The target was phosphopantothenate--cysteine ligase 2 from Oryza sativa subsp. japonica.

Target sequence: MAADPTTGGGEAESFFRAAPPLRDQDRVAGDLADFVARHSGSGGGGRLAGVVCVTSGGTTVPLEQRCVRYIDNFSSGQRGAASTEYFLKAGYAVIFIYRRGSKQPYCRFLPEDSFLDLFELGEESDIQVPESHAAVVKTAIRNYRKAIDEGLLLKLPFTTIFEYLQLLQMVGTAMNCLGRQGMFYLAAAVSDFYVPWESMAKHKIESASGPLNMQLNQVPKMLFILRKQWAPSAFCVSFKLETDPDILLQKAEAALRKYGMNVVVANELANYKDVVVMVTSNGRTTVRRPSKEDDVEEQLIDLLVEMHSEHIMQLNQDVHKLT

Starting nanobody, numbered sequentially rather than by an antibody scheme: EVQLVESGGGVVQPGGSLRLSCAASGFNFNRYVLVWYRQAAGIERELIASIFRFKTTEYVDSVKGRFTISRDNSENTMYLQMNSLRAEDTGLYYCATPYMKQKHMEDVWGQGTLVTVSS

Predicted structure:
């Protein structure tokens, strides 16, 4: 029988039981404990606007245990990296779960294929940044250092679907103590299918054997688990990307109901940098960037922060009524 | 396995001092934040002080300047030095840590130690 979405916990337990261990688990656990404790409402003179978990980039599905080949759910990480910058500007602390090698906050302008163009050798072989890049690089360094040094940005890297979901579980349960002050901004391109770890070939699969037949299992629907068990009071934002605009909004509205999301951000692949539609229980809001030099994420994050502020105020009203 | 045990509570006059200890075992003490809560009669537990892994500290306004949290990573022990005690400081004091067990984060608590401030 097909699994009922509301009973997906058994499949999730099986997935985590079979997953290879997360290499840095103890370090990540300590970093999360510190980060959440620092931002859980004991601030000094100022009030933190919220804490958000941003997921970014795309997961891979390894085909072999000593992975040479994999299936990639590609995403550059542009949405997550840009959004993280705007969340930090809005006074949020950010946990950034990102695909290794994807776009990074404050580093989106960097020429990935021509990285050495950012540098030149000066006199006596001193390393310098050419004047043509200096202002942009200085700004990026200042913003990044401020975010890290003030404890406002925690970066957690992944590559595989196994790493991603284990990190999401750890972060989800860690953020539960934040209640309504927590937000999930789930912009990562997450695989729908995976090869069970124990079913994988340990070494490279040879092509001389003819057609490759593989059985892929469905990845458990972790949005249900996050929403119902790990952080039920958090403000949850998910994304829906389609190539076919005729079905995009219908699918976004269905996802809103099915998973109990607060917002589903609908994107068309052809123009996702230019326009998005925020789908809520109250209707639709279209967000467009003013020009190609602007980020659509700026207005998107402004609106999400406003909606999240209303969500937080419901907690304050509920606490008042109970006391 | 993970265990926190408080000690050092007692009865003290207003204006007096006490030093609470929290002995920890069963986990990598120096990689976790440690916190003190207090609970007065009829009130929910209140977070009053935190000490992070690099020994930075945070306090609630009502104890700033009077309480000092510290840690000794070599002895796996956290301390709360309480000076200039007031009647409203009376309560049960708990140490805690937000600990990650099997990818689930939950607070681990001690049993508490009673502090009574009365003349």
């Amino acid at each position: 029988m097909a699994a009922d979405p509301t009973t997906g916990g058994g499949e999730a337990e099986s997935f985590f039981r079979a997953a290879p261990p997360l290499r840095d688990q103890d370090r990540v656990a300590g970093d999360l404990a510190d980060f959440v404790a620092r931002h859980s409402g004991s601030g000094g003179g100022g009030r933190l606007a919220g804490v958000v978990c941003v997921t970014s980039g795309g997961t891979t599905v390894p085909l072999e245990q000593r992975c040479v080949r994999y299936i990639d759910n590609f995403s550059s990480g542009q949405r997550g990296a840009a959004s993280t910058e705007y969340f930090l500007k809005a006074g949020y602390a950010v946990i950034f779960i990102y695909r290794r090698g994807s776009k990074q906050p404050y580093c989106r302008f960097l020429p990935e294929d021509s990285f050495l163009d950012l540098f030149e050798l000066g006199e006596e072989s001193d390393i310098q940044v050419p004047e043509s890049h200096a202002a942009v690089v200085k700004t990026a360094i200042r913003n990044y250092r401020k975010a890290i040094d003030e404890g406002l940005l925690l970066k957690l890297p992944f590559t595989t679907i196994f790493e991603y979901l284990q990190l999401l579980q750890m972060v989800g349960t860690a953020m539960n103590c934040l209640g309504r002050q927590g937000m999930f901004y789930l912009a990562a391109a997450v695989s729908d299918f995976y090869v069970p770890w124990e079913s994988m070939a340990k070494h490279k699969i040879e092509s001389a054997s003819g057609p490759l037949n593989m059985q892929l299992n469905q990845v458990p629907k972790m949005l249900f688990i996050l929403r119902k068990q790990w952080a039920p009071s958090a403000f949850c934002v998910s994304f829906k990307l389609e190539t076919d605009p005729d079905i995009l909004l219908q699918k976004a509205e269905a996802a809103l109901r099915k998973y109990g999301m607060n917002v589903v951000v609908a994107n068309e692949l052809a123009n996702y940098k230019d326009v998005v539609v925020m789908v809520t229980s109250n209707g639709r809001t279209t967000v467009r960037r003013p020009s190609k030099e602007d980020d659509v994420e700026e207005q998107l994050i402004d609106l999400l922060v406003e909606m999240h502020s209303e969500h937080i105020m419901q907690l304050n009203q509920d606490v008042h009524k109970l006391t | 396995e993970v265990q926190l045990v408080e000690s050092g509570g007692g009865v003290v006059q207003p204006g007096g001092s006490l030093r609470l200890s929290c002995a920890a075992s069963g986990f990598n003490f120096n990689r976790y934040v440690l916190v003190w809560y207090r609970q007065a009669a009829g009130i929910e537990r209140e977070l009053i002080a935190s000490i992070f892994r690099f020994k930075t500290t945070e306090y609630v306004d009502s104890v700033k300047g009077r309480f000092t949290i510290s840690r000794d990573n070599s002895e796996n022990t956290m301390y709360l030095q309480m000076n200039s005690l007031r009647a409203e400081d009376t309560g049960l004091y708990y140490c805690a840590t937000p600990y990650m067990k099997q990818k689930h984060m939950e607070d681990v608590w001690g049993q508490g130690t009673l502090v009574t401030v009365s003349s």

Nothing was tested experimentally; all structures and effects on binding are computational predictions.

## Lys103 to Leu and His104 to Ala

The first variant carried two substitutions in the binder's CDR3. Lys103 had hydrogen-bonded to target Gln25, Gln166 and, through its backbone, Thr173, and had lain against Gln169 and Met170; His104 had rested on target Thr173. The variant ranked about level with the starting design, which remained the baseline. Leu103 occupied much the same site and reached target Phe16, while Ala104 made little contact. Added nonpolar packing may have offset the lost interactions.

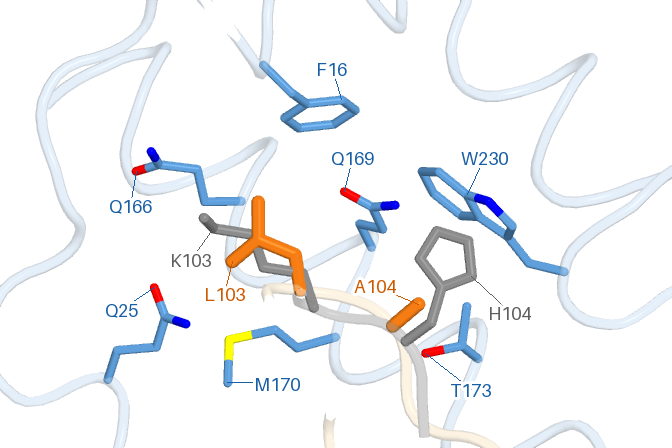
Lys103 to Leu and His104 to Ala, with old side chains gray, new ones orange, and target residues, including Phe16, Gln25, Met170 and Thr173, blue. Here and below, any dashes link polar atoms that lie close in one sampled model; the text counts only contacts that most of the models share.

## Val33 to Asn

Val33 in CDR1, which sat against the helical target residues Ala33, Asp34 and Ala37, was replaced by asparagine. This variant ranked far worse and was dropped. It could not be placed reliably on the target, probably because a polar amide is costly to bury against alanine methyl groups.

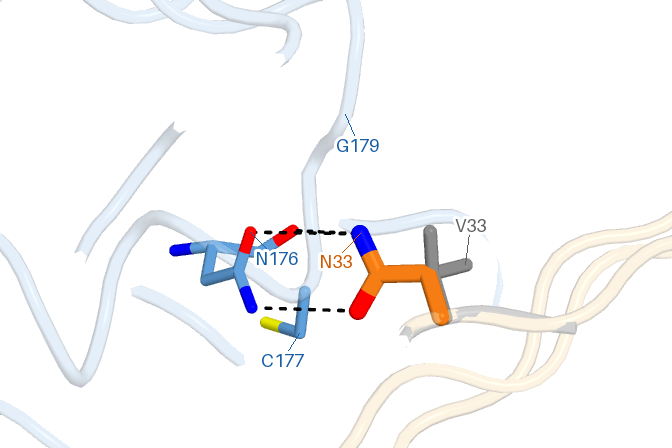
Val33 to Asn near target Asn176, Cys177 and Gly179, with the baseline superimposed on the variant's pose.

## His104 to Ser

Binder His104, which leaned on target Thr173, was shortened to serine. The ranking was essentially unchanged, and the baseline stood. Ser104 only grazed Thr173, suggesting that the histidine ring had contributed little.

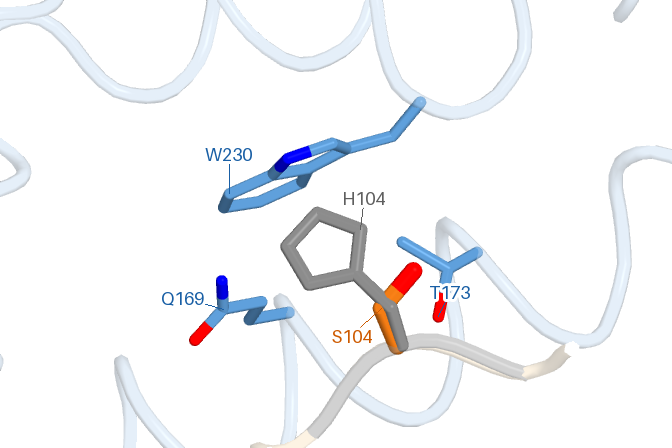
His104 to Ser, with target Gln169, Thr173 and Trp230.

## Glu58 to Lys and His104 to Arg

Glu58 in CDR2, salt-bridged to target Arg38, became lysine, while binder His104, against target Thr173, became arginine. Together they slightly outperformed the baseline in silico and were carried forward. Lys58 hydrogen-bonded to the Arg38 backbone, and Arg104 kept the Thr173 contact. Elsewhere, binder Arg31 gained a salt bridge to target Asp31, and binder Arg53 exchanged its salt bridge to target Asp34 for a backbone hydrogen bond. The small gain could not be assigned to either substitution.

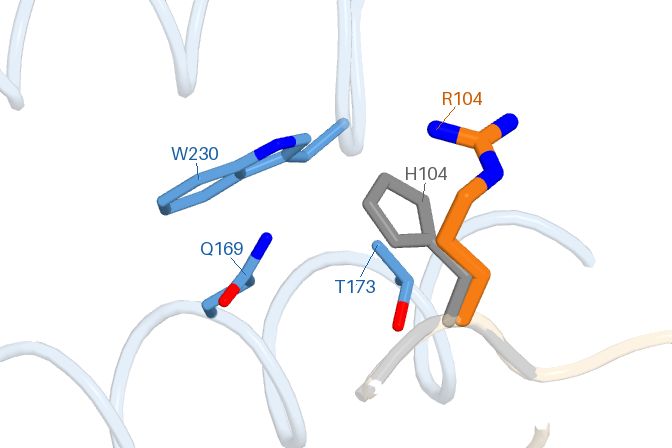
His104 to Arg, with target Gln169, Thr173 and Trp230.

## Met105 to Ile

Isoleucine replaced Met105 in CDR3, whose side chain had nestled among target Leu32, Ala33 and Ala174 while its backbone hydrogen-bonded to Thr173. The variant underperformed in silico and was not kept. Ile105 still touched the alanines but lost Leu32 and the hydrogen bond. A shorter, β-branched side chain presumably fitted less well between the helices than flexible methionine.

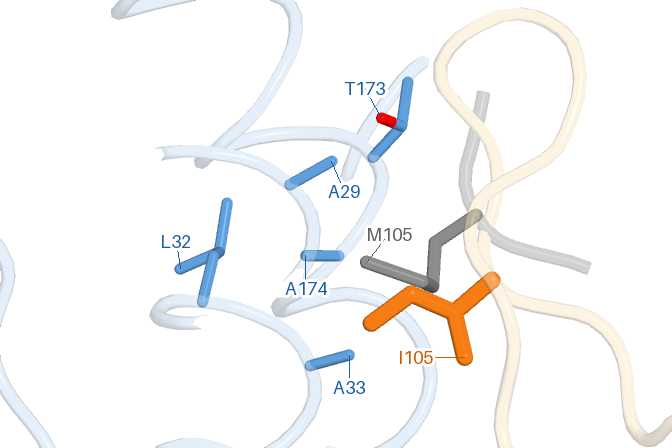
Met105 to Ile, with target Ala29, Leu32, Ala33, Thr173 and Ala174.

## Lys58 to Glu and Met105 to Gln

Binder Lys58, bonded to the backbone of target Arg38, reverted to glutamate, and binder Met105, among target Leu32, Ala33 and Ala174, became glutamine. The pair ranked far worse, leaving the baseline in place. No dependable binding mode emerged. Because the starting design had accommodated Glu58, the likelier cause was a polar amide in methionine's nonpolar site, although that substitution was not tested alone.

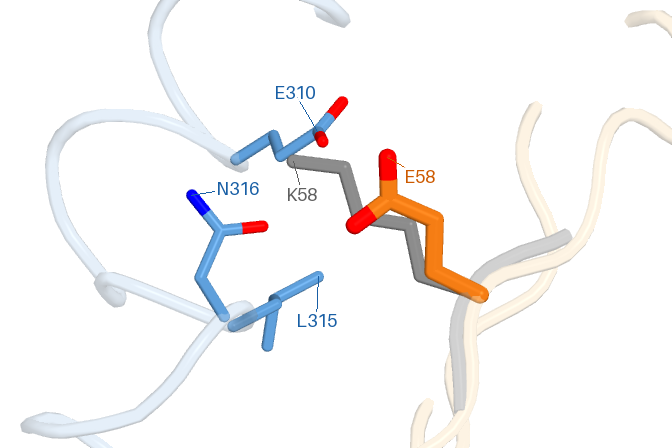
Lys58 to Glu near target Glu310, Leu315 and Asn316, with the baseline superimposed on the variant's pose.

## Lys103 to Asn

Asparagine was substituted for binder Lys103, which reached target Gln25, Gln166, Gln169, Met170 and Thr173. With no appreciable change in rank, the baseline was retained. Asn103 kept the hydrogen bond to Gln25, lost those to Gln166 and Thr173, and bonded backbone to backbone with Met170. Lysine's length and charge therefore appeared dispensable.

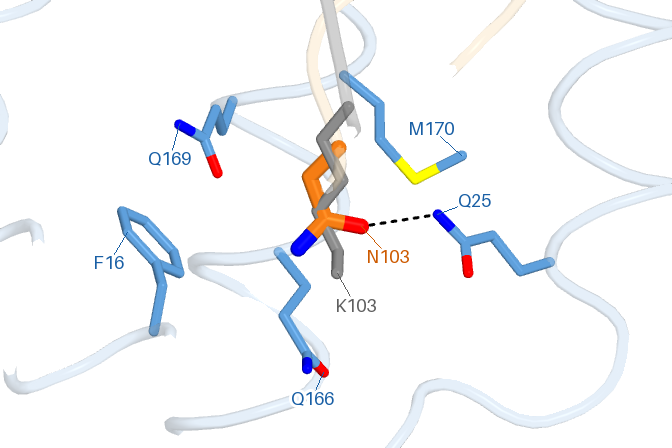
Lys103 to Asn, with target Phe16, Gln25, Gln166, Gln169 and Met170.

## Lys103 to Gly

Changing the same lysine to glycine removed the side chain that hydrogen-bonded to target Gln25 and Gln166. This variant ranked better and became the baseline. Gly103 scarcely met the target, but binder Met100 now reached target Gln25, and binder Arg104 reached target Gln169. Glycine's backbone freedom may have let CDR3 settle more favorably, although contacts also shifted in CDR1.

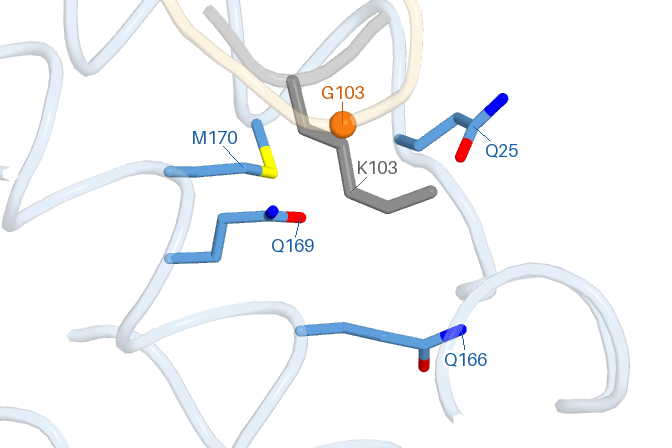
Lys103 to Gly, with target Gln25, Gln166, Gln169 and Met170.

## Met100 to Gln

Met100 in CDR3, lying against target Gln25, Ala29 and Met170, was changed to glutamine. The variant underperformed the baseline by a wide margin in silico and was set aside. Its position on the target was uncertain. As the two side chains are similar in size, the result pointed to a need for hydrophobicity here.

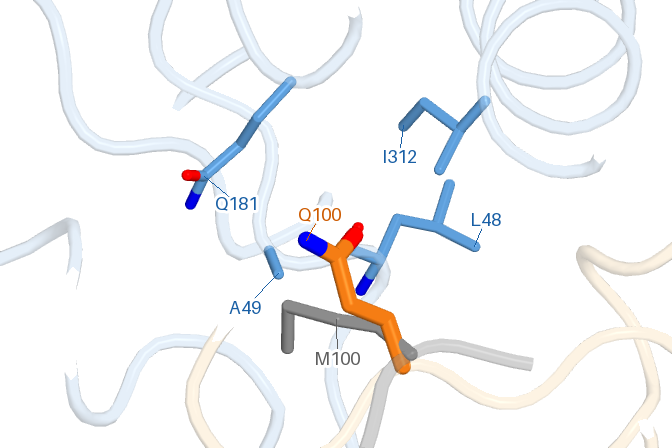
Met100 to Gln near target Leu48, Ala49, Gln181 and Ile312, with the baseline superimposed on the variant's pose.

## Gln102 to His

Histidine replaced Gln102, a CDR3 residue that only brushed target Gln169. The two designs ranked about equally, so glutamine stayed. His102 was just as peripheral, consistent with a position that contributed little to the interface.

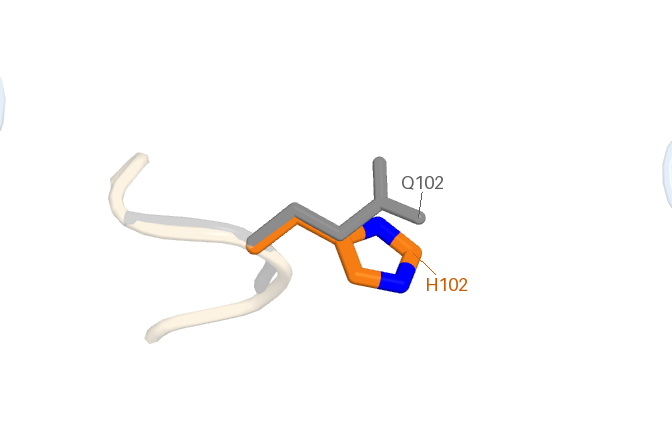
Gln102 to His, with no target residue near enough to be drawn.

## Met105 to Phe

Binder Met105, by now in contact with target Ala29, Ala33, Met170 and Ala174, was replaced by phenylalanine. The result ranked far worse, and methionine was retained. No trustworthy complex was predicted. The rigid ring was probably too bulky for the site; as with isoleucine, hydrophobicity alone did not seem sufficient.

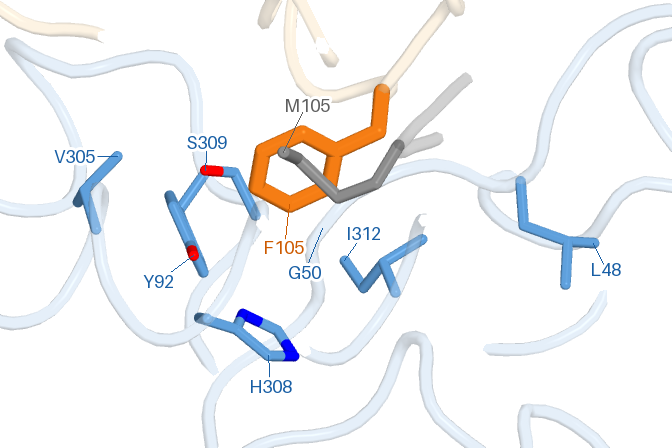
Met105 to Phe near target Leu48, Tyr92, His308 and Ile312, with the baseline superimposed on the variant's pose.

## Gly103 to Ser

Binder Gly103, in marginal contact with target Gln169 and Met170, became serine. This variant ranked far below the baseline and was discarded. Ser103 formed a backbone hydrogen bond with Met170, and CDR1 contacts rearranged. A side chain may have disfavored the loop shape available to glycine. However, leucine and asparagine had made the same bond without ranking below lysine, so the contacts did not explain the size of the drop.

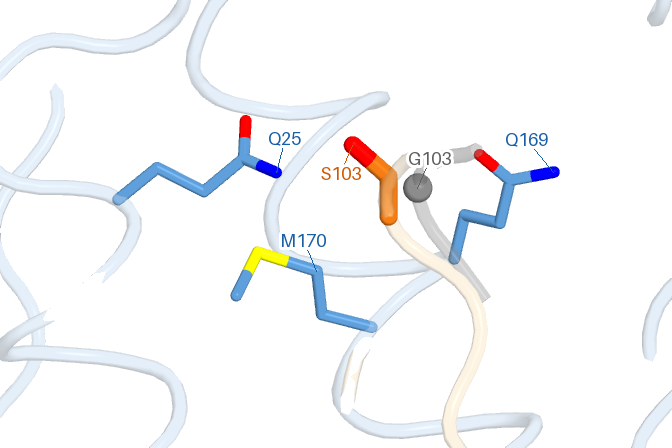
Gly103 to Ser, with target Gln25, Gln169 and Met170.

## Phe54 to Asp

Phe54 in CDR2, which had no persistent contact with the target, was changed to aspartate. The variant far outperformed the baseline in silico and replaced it. Asp54 formed a salt bridge with target Arg38, while binder Asn28 and Tyr32 gained hydrogen bonds to target Asp26, and binder Arg31 met target Arg27. The carboxylate probably helped by giving Arg38 the charged partner it had lacked since binder Glu58 was replaced.

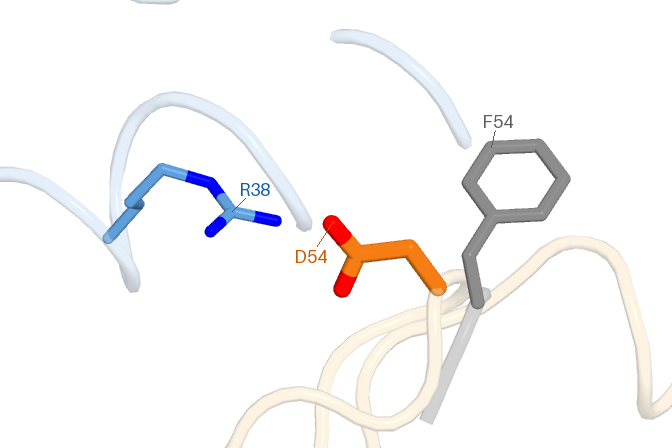
Phe54 to Asp, with target Arg38.

## Tyr32 to Arg

Arginine replaced Tyr32 in CDR1, which hydrogen-bonded to target Asp26 and covered Ala29 and Gly30. The ranking hardly moved, and the substitution was not adopted. Arg32 formed a salt bridge with Asp26 but no longer touched Ala29, and binder Asn28 lost its bond to Asp26. These gains and losses may have cancelled.

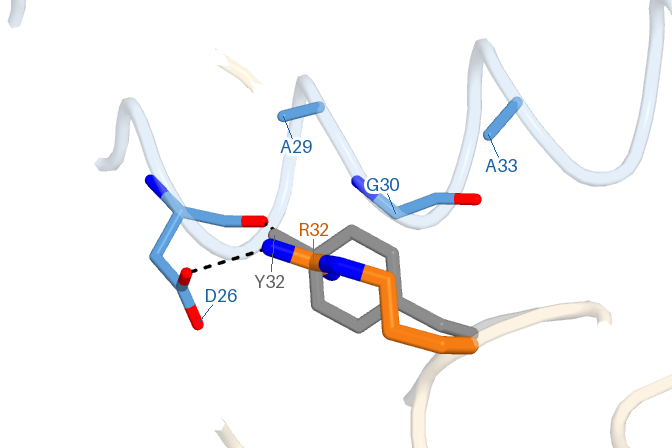
Tyr32 to Arg, with target Asp26, Ala29, Gly30 and Ala33.

## Final design and target preferences

The best design was the Phe54 to Asp variant, which also carried Glu58 to Lys, Lys103 to Gly and His104 to Arg. It ranked far better than the start, and its interface was predicted with confidence.

Final sequence: EVQLVESGGGVVQPGGSLRLSCAASGFNFNRYVLVWYRQAAGIERELIASIFRDKTTKYVDSVKGRFTISRDNSENTMYLQMNSLRAEDTGLYYCATPYMKQGRMEDVWGQGTLVTVSS

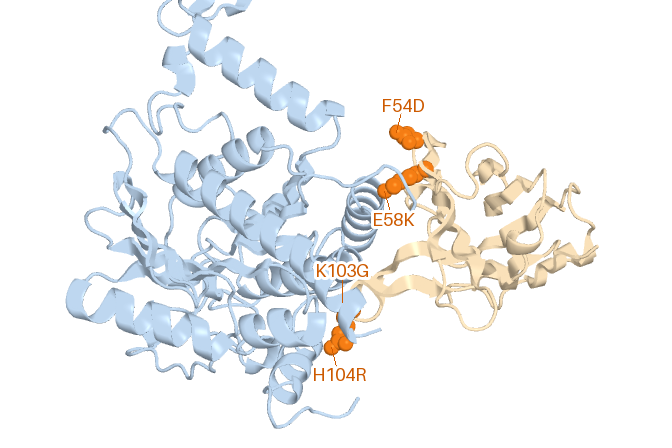
The final complex, with the target pale blue, the binder pale orange and side chains that differ from the start as orange spheres.

The predictions favored a nonpolar core against the target's helices. Binder Val33 covered target Ala33 and Ala37, binder Met100 met target Gln25 and Met170, and binder Met105 lay among target Ala29, Ala33, Met170 and Ala174. Around this core they favored complementary polar groups, most clearly binder Asp54 opposite target Arg38. In the final model, binder Arg31 and Arg53 also paired with target aspartates, though neither arginine was varied.

Glycine was preferred at binder position 103, whereas positions 32, 102 and 104 tolerated the alternatives tried. The predictions argued against polar amides at binder positions 33, 100 and probably 105, against isoleucine or phenylalanine in place of the flexible Met105, and against serine in place of Gly103.